The target was TsaE from Pigmentibacter, a protein involved in making the tRNA modification threonylcarbamoyladenosine. The site was a mostly helical patch of hydrophobic side chains with charged residues around them.

Target sequence: MTLKFTNDLQKFFITEQKDADSVEFSVNLENLDLITKEISLFFQAGDWLFLDGDLGSGKTTFVKNLLENWYSSEKGSSPTFSILNIFQLSNSRNNIEKIVHLDLYRIKNGNELFFLGLENEFSLKNSFCIFEWPYNIEIEEYNSFFKITGCQRPKRIFEISIELGEQNNSRLYCIKKINL

Starting minibinder, 70 residues: MLEAEFKNASEKKKREIAKKAFFEIALEKADNTDDPEADKELRKAYKAFKKLYARGDFESLIALIAKLRQ

Predicted structure:
């Protein structure tokens, strides 16, 4: 986890090369901390991250690890029933001062998005959003949300999909850019 | 219409009815307009809805939804 991985991330996140449409990599408990640290260096204020994977795929563990690598001084694990959680960072990185975490697992219809307060918490200037179960909201409903609330559209949206790997206790991650 | 549905409904039921009615119209208007002034009016209606909904002011919610339908 190595110069090649870092170069692959660089191509994906920063350069506009046509061949860098996605990055795939194997994750296990031994490399999870390093991988989340490396990926976190590329997220910026105004970004959204969609996590796509089945129940038990490791989405929540990835989020917890990502937040720990950001050295948040505020504990975001306190609210158990909160769909939307706020993590204030002691030290800004890439202009991110605040992380907004949404777990949409229990959302039953798209109009519930309007009652989470996302439009009050997200800003291109200083915040980064992470969504678990993002597709419990239809794409059309995200687009209507921006229009109805006036919430700023994210600059970039990334999707990490997590699938079972070939070896026991490993996961295959694929990160790609998406549009709403 | 909404007045009839609200008449014997609990507060919880009134909230669900108002939410469903408002967003059915709001989502349709969001899909069918490219007019910045219409978008501005829709955002105003949304802000008013959120305030009235939080307070449980169902009479004003009925009036807001009726106006939005026009």
């Amino acid at each position: 986890m190595t110069l090649k991985f870092t170069n692959d991330l660089q191509k994906f996140f920063i350069t506009e090369q046509k061949d860098a449409d996605s990055v795939e990599f194997s994750v296990n408990l031994e490399n999870l901390d390093l991988i989340t640290k490396e990926i976190s260096l590329f997220f910026q204020a105004g970004d959204w991250l969609f996590l796509d994977g089945d129940l038990g795929s490791g989405k929540t563990t990835f989020v917890k690890n990502l937040l720990e690598n950001w050295y948040s001084s505020e504990k975001g694990s306190s609210p158990t029933f909160s769909i939307l959680n706020i993590f204030q960072l002691s030290n800004s990185r890439n202009n991110i001062e605040k992380i907004v975490h949404l777990d949409l697992y229990r959302i039953k219809n798209g109009n519930e998005l309007f009652f989470l307060g996302l439009e009050n918490e997200f800003s291109l200037k200083n915040s980064f959003c992470i969504f678990e179960w993002p597709y419990n909201i239809e794409i059309e409903e995200y687009n209507s949300f921006f229009k109805i609330t006036g919430c700023q559209r994210p600059k970039r949206i990334f999707e990490i999909s997590i699938e079972l790997g070939e070896q026991n206790n490993s996961r295959l991650y694929c990160i790609k850019k998406i549009n709403l | 219409m909404l007045e009839a549905e609200f008449k014997n409904a609990s507060e919880k039921k009134k909230r669900e009815i108002a939410k469903k009615a408002f967003f059915e119209i709001a989502l349709e208007k969001a899909d069918n307009t490219d007019d910045p002034e219409a978008d501005k009016e829709l955002r105003k209606a949304y802000k008013a809805f959120k305030k009235l909904y939080a307070r449980g002011d169902f009479e004003s919610l009925i009036a807001l939804i009726a106006k939005l339908r026009q």

The binder met this patch mainly with helices 2 and 3. Its aromatic residues F23, Y46, F49 and Y53 gathered around target F114 and F115, while its A30, D39, L42 and R43 lay along the target stretch from S144 to T149. All structures and changes in binding described here were predicted, not measured. Each mutant was compared with the parent sequence, meaning the best design up to that point.

D31R changed a helix 2 aspartate that only grazed target S144. The predicted effect was positive, and the mutation was kept. The arginine lay against target E140 and formed a salt bridge with it. That pairing may have helped, but so may simply replacing aspartate, a poor helix former, with a longer residue more at home in a helix.

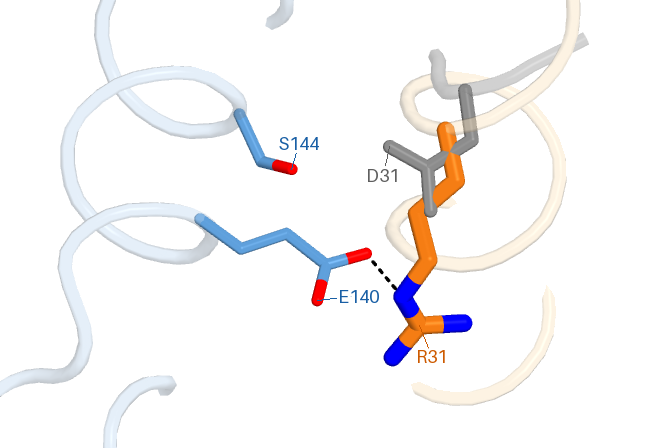
D31R near target E140 and S144, with the old side chain in gray, the new one in orange and target residues in blue. Only one of the repeated predictions is pictured each time, with dashes for its possible hydrogen bonds; the text counts only contacts that most of the models share.

F23N put a small amide in place of the helix 2 ring that rested on target N111, F114 and F115. It was strongly disfavored by the calculation. The mutant could not be placed reliably on the target, probably because asparagine cannot supply the broad nonpolar surface that the target's phenylalanines had packed against.

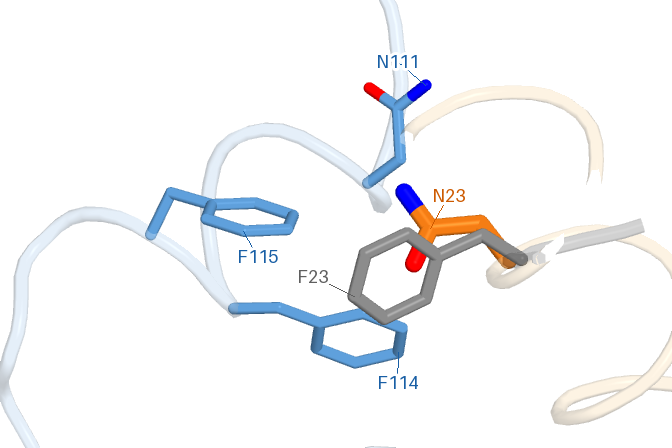
F23N with target N111, F114 and F115.

Y53F removed the hydroxyl from a helix 3 tyrosine in contact with target F115. This was predicted to be neutral, so Y53 stayed. Phenylalanine made the same contact, suggesting that the hydroxyl added little.

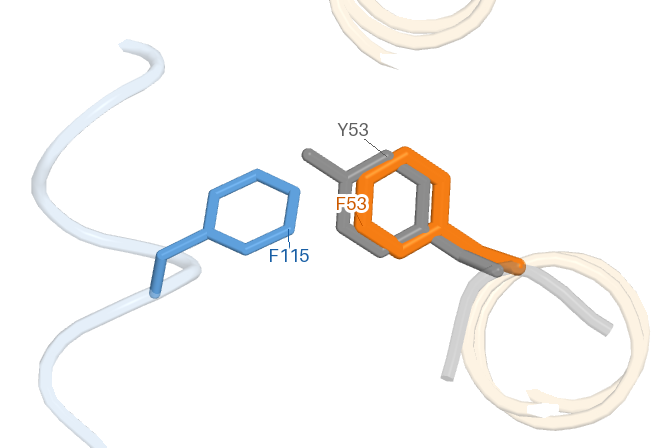
Y53F beside target F115.

L27W enlarged a helix 2 leucine that leaned on target F114. The modelled interaction was essentially unchanged, and the mutation was not adopted. Tryptophan still touched F114, reached target G110, E141 and S144, and hydrogen-bonded to N111. The contacts do not explain why this wider footprint brought no gain.

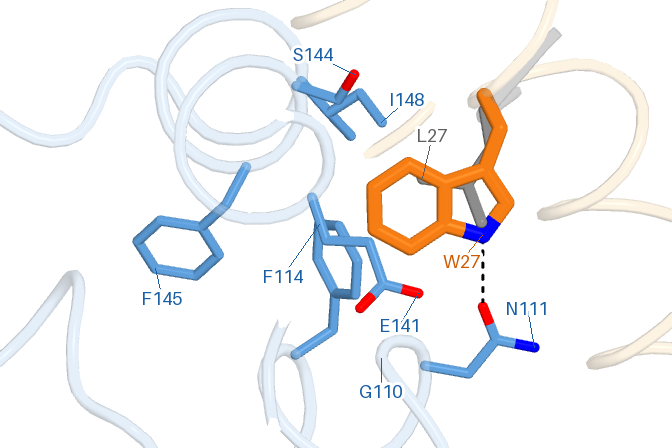
L27W among target G110, N111, F114, E141, S144, F145 and I148.

D34A trimmed an aspartate in the loop between helices 2 and 3, where it had no lasting contact with the target. The calculation showed no real preference, and D34 remained. The alanine just brushed target K147, while binder R43 picked up a contact with target I148. Apparently neither was worth much.

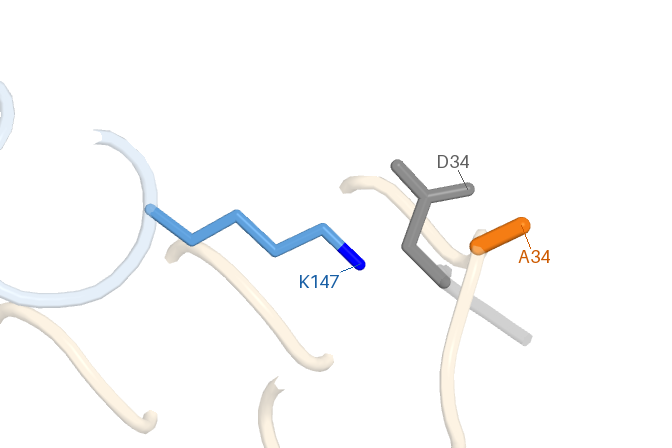
D34A near target K147.

K19R+D34R+L42A altered a helix 2 lysine lying on target F115, the same loop aspartate, and a helix 3 leucine seated against target I148. The combination was expected to reduce affinity sharply and gave no dependable model of the complex. Losing the leucine's bulk or bringing a positive charge near target K147 could have been responsible, but the three mutations were not separated.

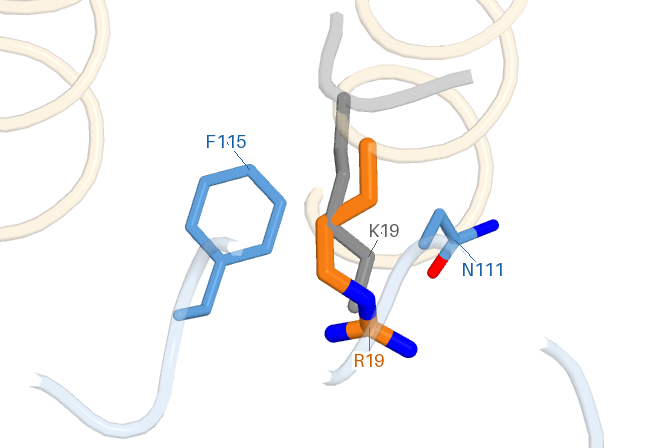
K19R, one of the three mutations, with target N111 and F115.

F23L+D39L+R43I replaced the ring facing target F114 and F115 along with two charged residues of helix 3. Of these, D39 touched target K147, and R43 hydrogen-bonded to the K147 backbone and contacted target G150. The predicted effect was strongly negative, with no trustworthy binding geometry. Given F23N, loss of the ring was a reasonable suspect, though the other two mutations may have contributed.

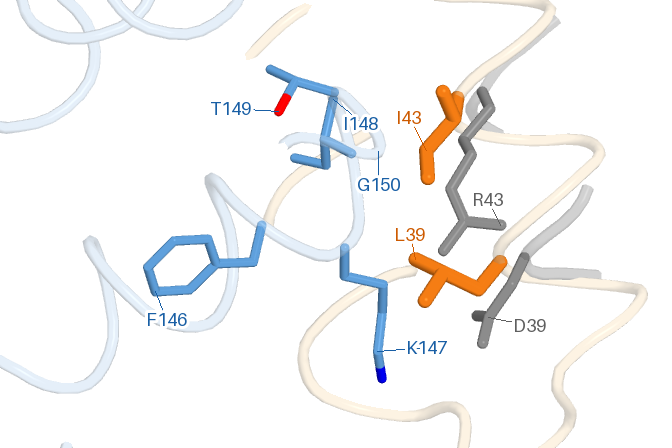
R43I and D39L, overlaid on the parent's pose, with target F146, K147, I148, T149 and G150.

R31E reversed the charge of the arginine paired with target E140. It was predicted to be neutral, and the parent sequence kept R31. Glutamate gave up the salt bridge and only skimmed target S144, much as the original aspartate had. The earlier gain from D31R therefore probably owed less to charge pairing than to side-chain length or helix preference.

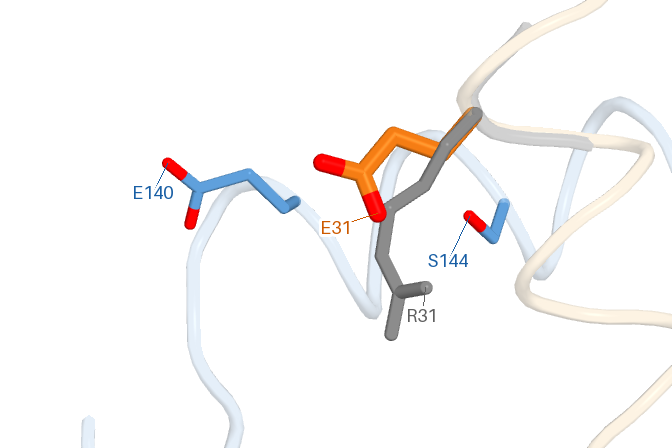
R31E with target E140 and S144.

A30W put the largest side chain at a helix 2 position where alanine sat against target S144 and I148 and made a backbone hydrogen bond to K147. The modelled interaction got far weaker, and no convincing bound arrangement emerged. The helix likely approached the target too closely here to leave room for an indole ring.

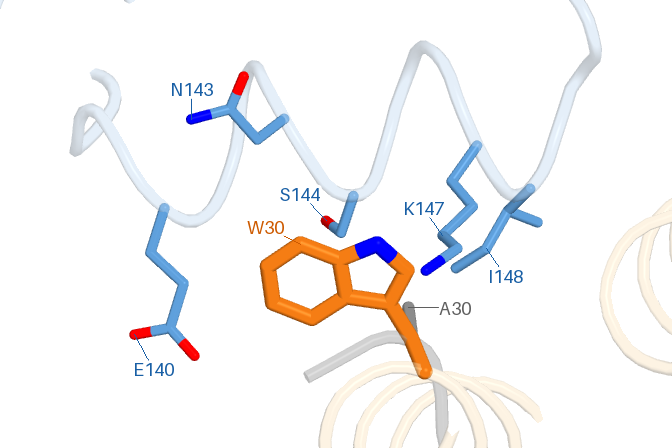
A30W with target E140, N143, S144, K147 and I148.

F49L exchanged a helix 3 phenylalanine touching target F115 for a smaller hydrophobic residue. The mutation was predicted to be deleterious and was dropped. Leucine made no persistent contact with the target, and new packing between binder Y46 and target E119 did not make up the difference. The ring's extra reach or its support of neighboring side chains may have mattered.

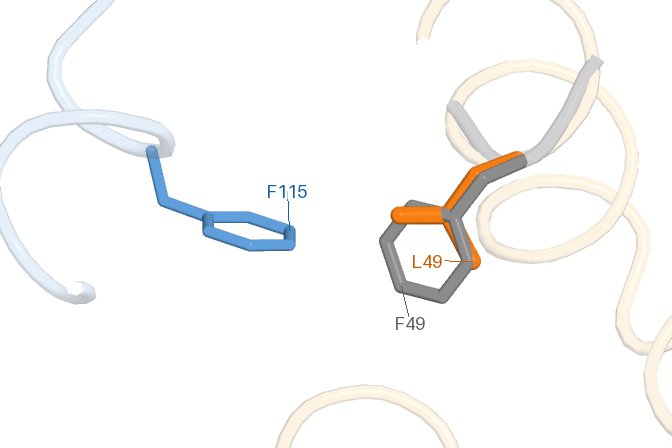
F49L beside target F115.

R43T shortened the helix 3 arginine that contacted target G150 and hydrogen-bonded to the backbone of K147. It was favored by the calculation and joined D31R in the parent sequence. Threonine hydrogen-bonded to the backbone of both target K147 and I148, and binder L27 gained a contact with I148. A short hydroxyl side chain plausibly suited this exposed backbone at the end of a target helix, with less flexibility to lose on binding than arginine.

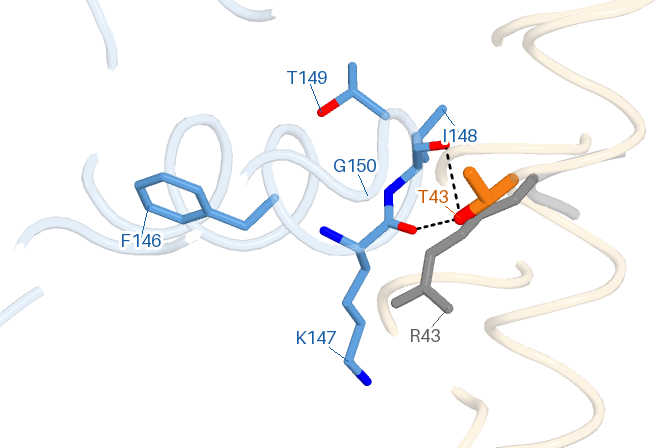
R43T with target F146, K147, I148, T149 and G150.

E11L+L27K+D39E combined mutations at a helix 2 glutamate with no stable target contact, the leucine now resting on target I148, and the aspartate against target K147. Together they were expected to enhance affinity, and all three were carried forward. K27 formed a hydrogen bond to target N111 and a salt bridge with E141, E39 stayed on K147, and L11 remained out of contact.

Elsewhere, binder D34 gained a salt bridge with target K147, binder T43 met target T149, and binder K50 met target F115. Lysine's long chain and charged tip seem a good match for the polar edge of the site, but no single mutation could be given the credit.

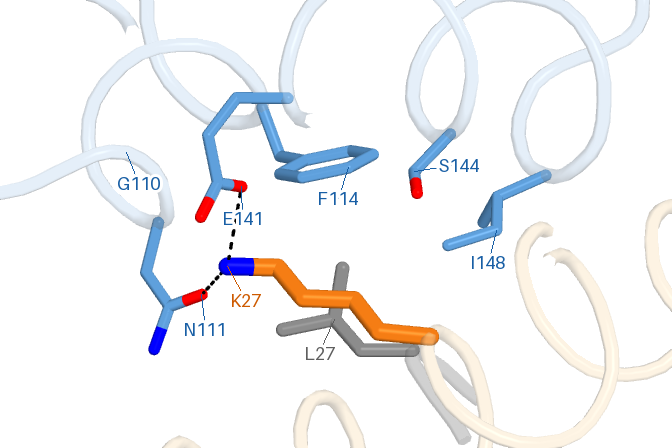
L27K, one of the three mutations, with target G110, N111, F114, E141, S144 and I148.

Y53F was tried again in this new parent sequence, where the tyrosine still lay on target F115. The predicted effect was negligible, and tyrosine was retained. The ring held its contact as before, so the hydroxyl looked dispensable in both backgrounds.

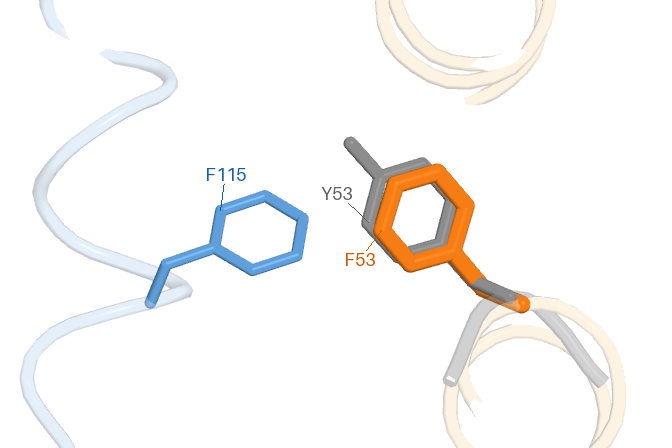
Y53F in the updated parent, beside target F115.

F23E introduced a negative charge where the binder's ring met target N111, F114 and F115. This was predicted to be highly deleterious. Glutamate still touched F114 and F115 but lost N111, and the surrounding interface shifted. Binder Y46 and F49 gained contacts with target F115, while Y53 lost its own, T43 left target T149, and K50 lost a hydrogen bond to the F114 backbone. Burying a carboxylate against aromatic rings is costly, which supports the idea that this position needed a large nonpolar group.

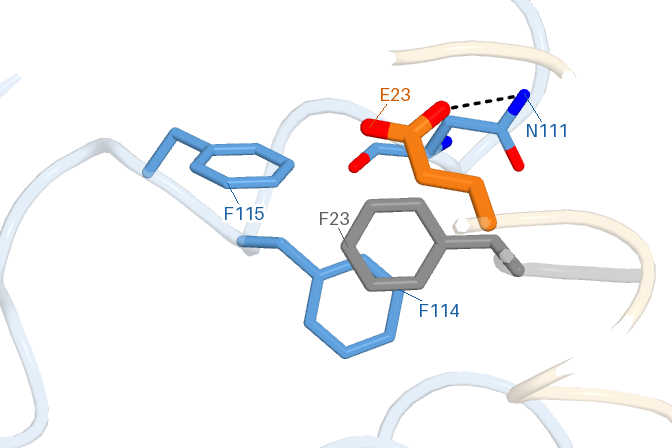
F23E with target N111, F114 and F115.

R31K+G56N+I62V changed the arginine lying against target E140, plus a loop glycine and a helix 4 isoleucine that had no regular contact with the target. The set was neither favored nor disfavored by the calculation and was not kept. Lysine contacted E140 and formed a salt bridge with it, while N56 and V62 stayed off the interface. This fit the view that position 31 accepted various long, helix-friendly residues.

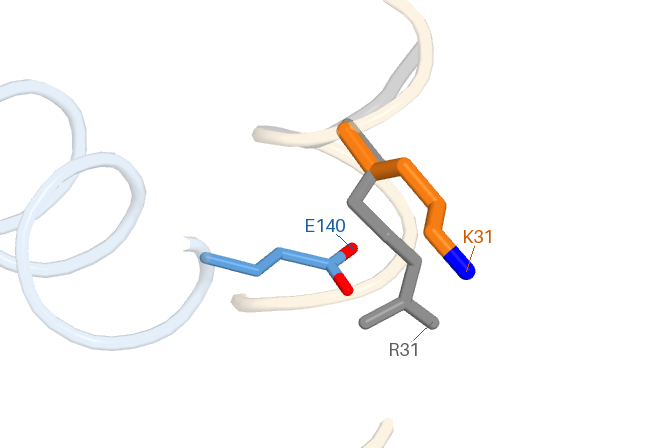
R31K, one of the three mutations, beside target E140.

K19M swapped the helix 2 lysine on target F115 for an uncharged side chain of similar length. Expected affinity stayed about the same, and K19 remained. Methionine kept the F115 contact and added target N111. Presumably the hydrocarbon part of lysine already provided the useful packing.

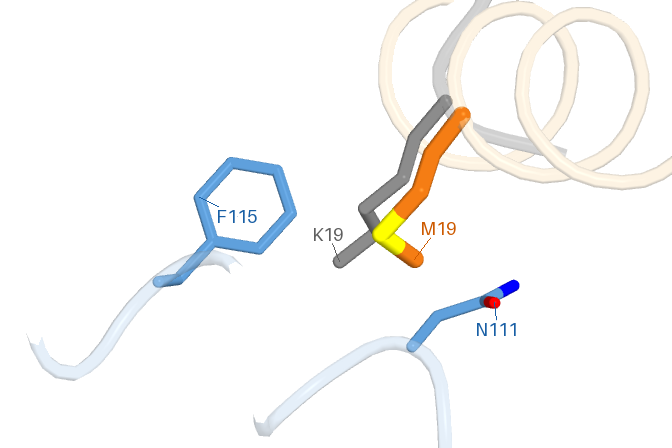
K19M with target N111 and F115.

L42Q placed a polar amide where the helix 3 leucine pressed against target I148. The modelled interaction got weaker, so leucine stayed. Glutamine made only glancing contact with target K147 and I148, and binder A30 lost its contact with target S144. The likely cause was the loss of a snug hydrophobic fit, which may also have hurt the earlier mutant containing L42A.

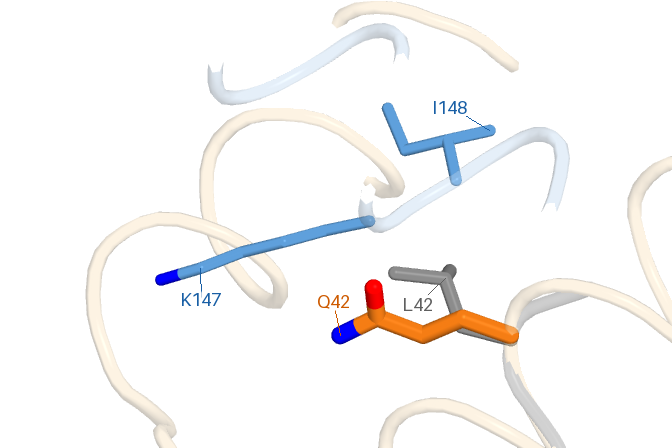
L42Q with target K147 and I148.

A30L enlarged the alanine nestled against target S144, K147 and I148, which also had a backbone hydrogen bond to K147. The predicted effect was negative, and the mutation was discarded. Leucine touched the same residues, but that hydrogen bond disappeared, as did the links from binder T33 and D34 to target K147 and from R31 to target E140. New contacts by binder F23, K27 and F49 did not compensate. As with tryptophan, the added bulk probably disturbed a close approach between the two chains.

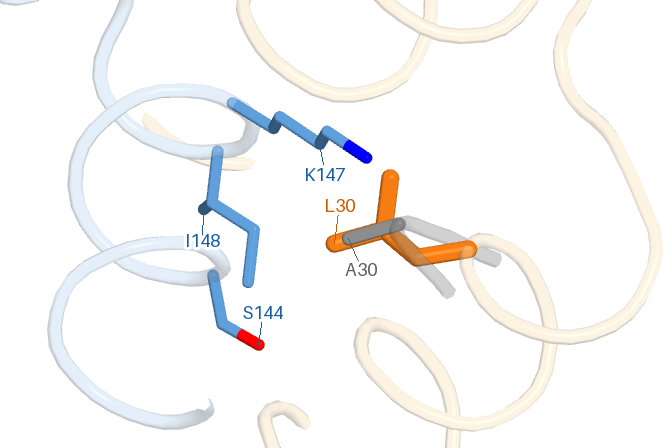
A30L with target S144, K147 and I148.

The best design overall was the starting sequence with E11L+L27K+D31R+D39E+R43T. It was strongly favored over the start by the calculation, and its interface was predicted with confidence.

Final sequence: MLEAEFKNASLKKKREIAKKAFFEIAKEKARNTDDPEAEKELTKAYKAFKKLYARGDFESLIALIAKLRQ

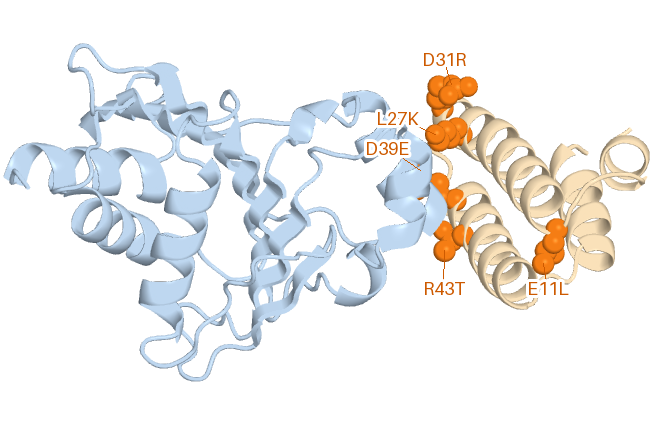
The final complex, with the target in pale blue, the binder in pale orange and side chains that differ from the start as orange spheres.

For this target, the predictions favored a binder that covered F114, F115 and I148 with aromatic and aliphatic side chains. On the binder, that meant phenylalanine at 23, leucine at 42 and a small alanine at 30. Phenylalanine was preferred to leucine at 49, although its contact came and went between models, and either tyrosine or phenylalanine served at 53. Binder Y46 and K50 engaged target E119 and the F114 backbone, but neither was ever mutated.

Around that core, the predictions favored threonine at binder position 43, bonding to the target backbone, and a residue longer than aspartate at 31, of either charge. Lysine at 27, facing target N111 and E141, was favored as part of a combination, while position 19 accepted lysine or methionine. The changes to avoid were polar or charged residues at 23, a polar residue at 42, a smaller side chain at 49 and added bulk at 30.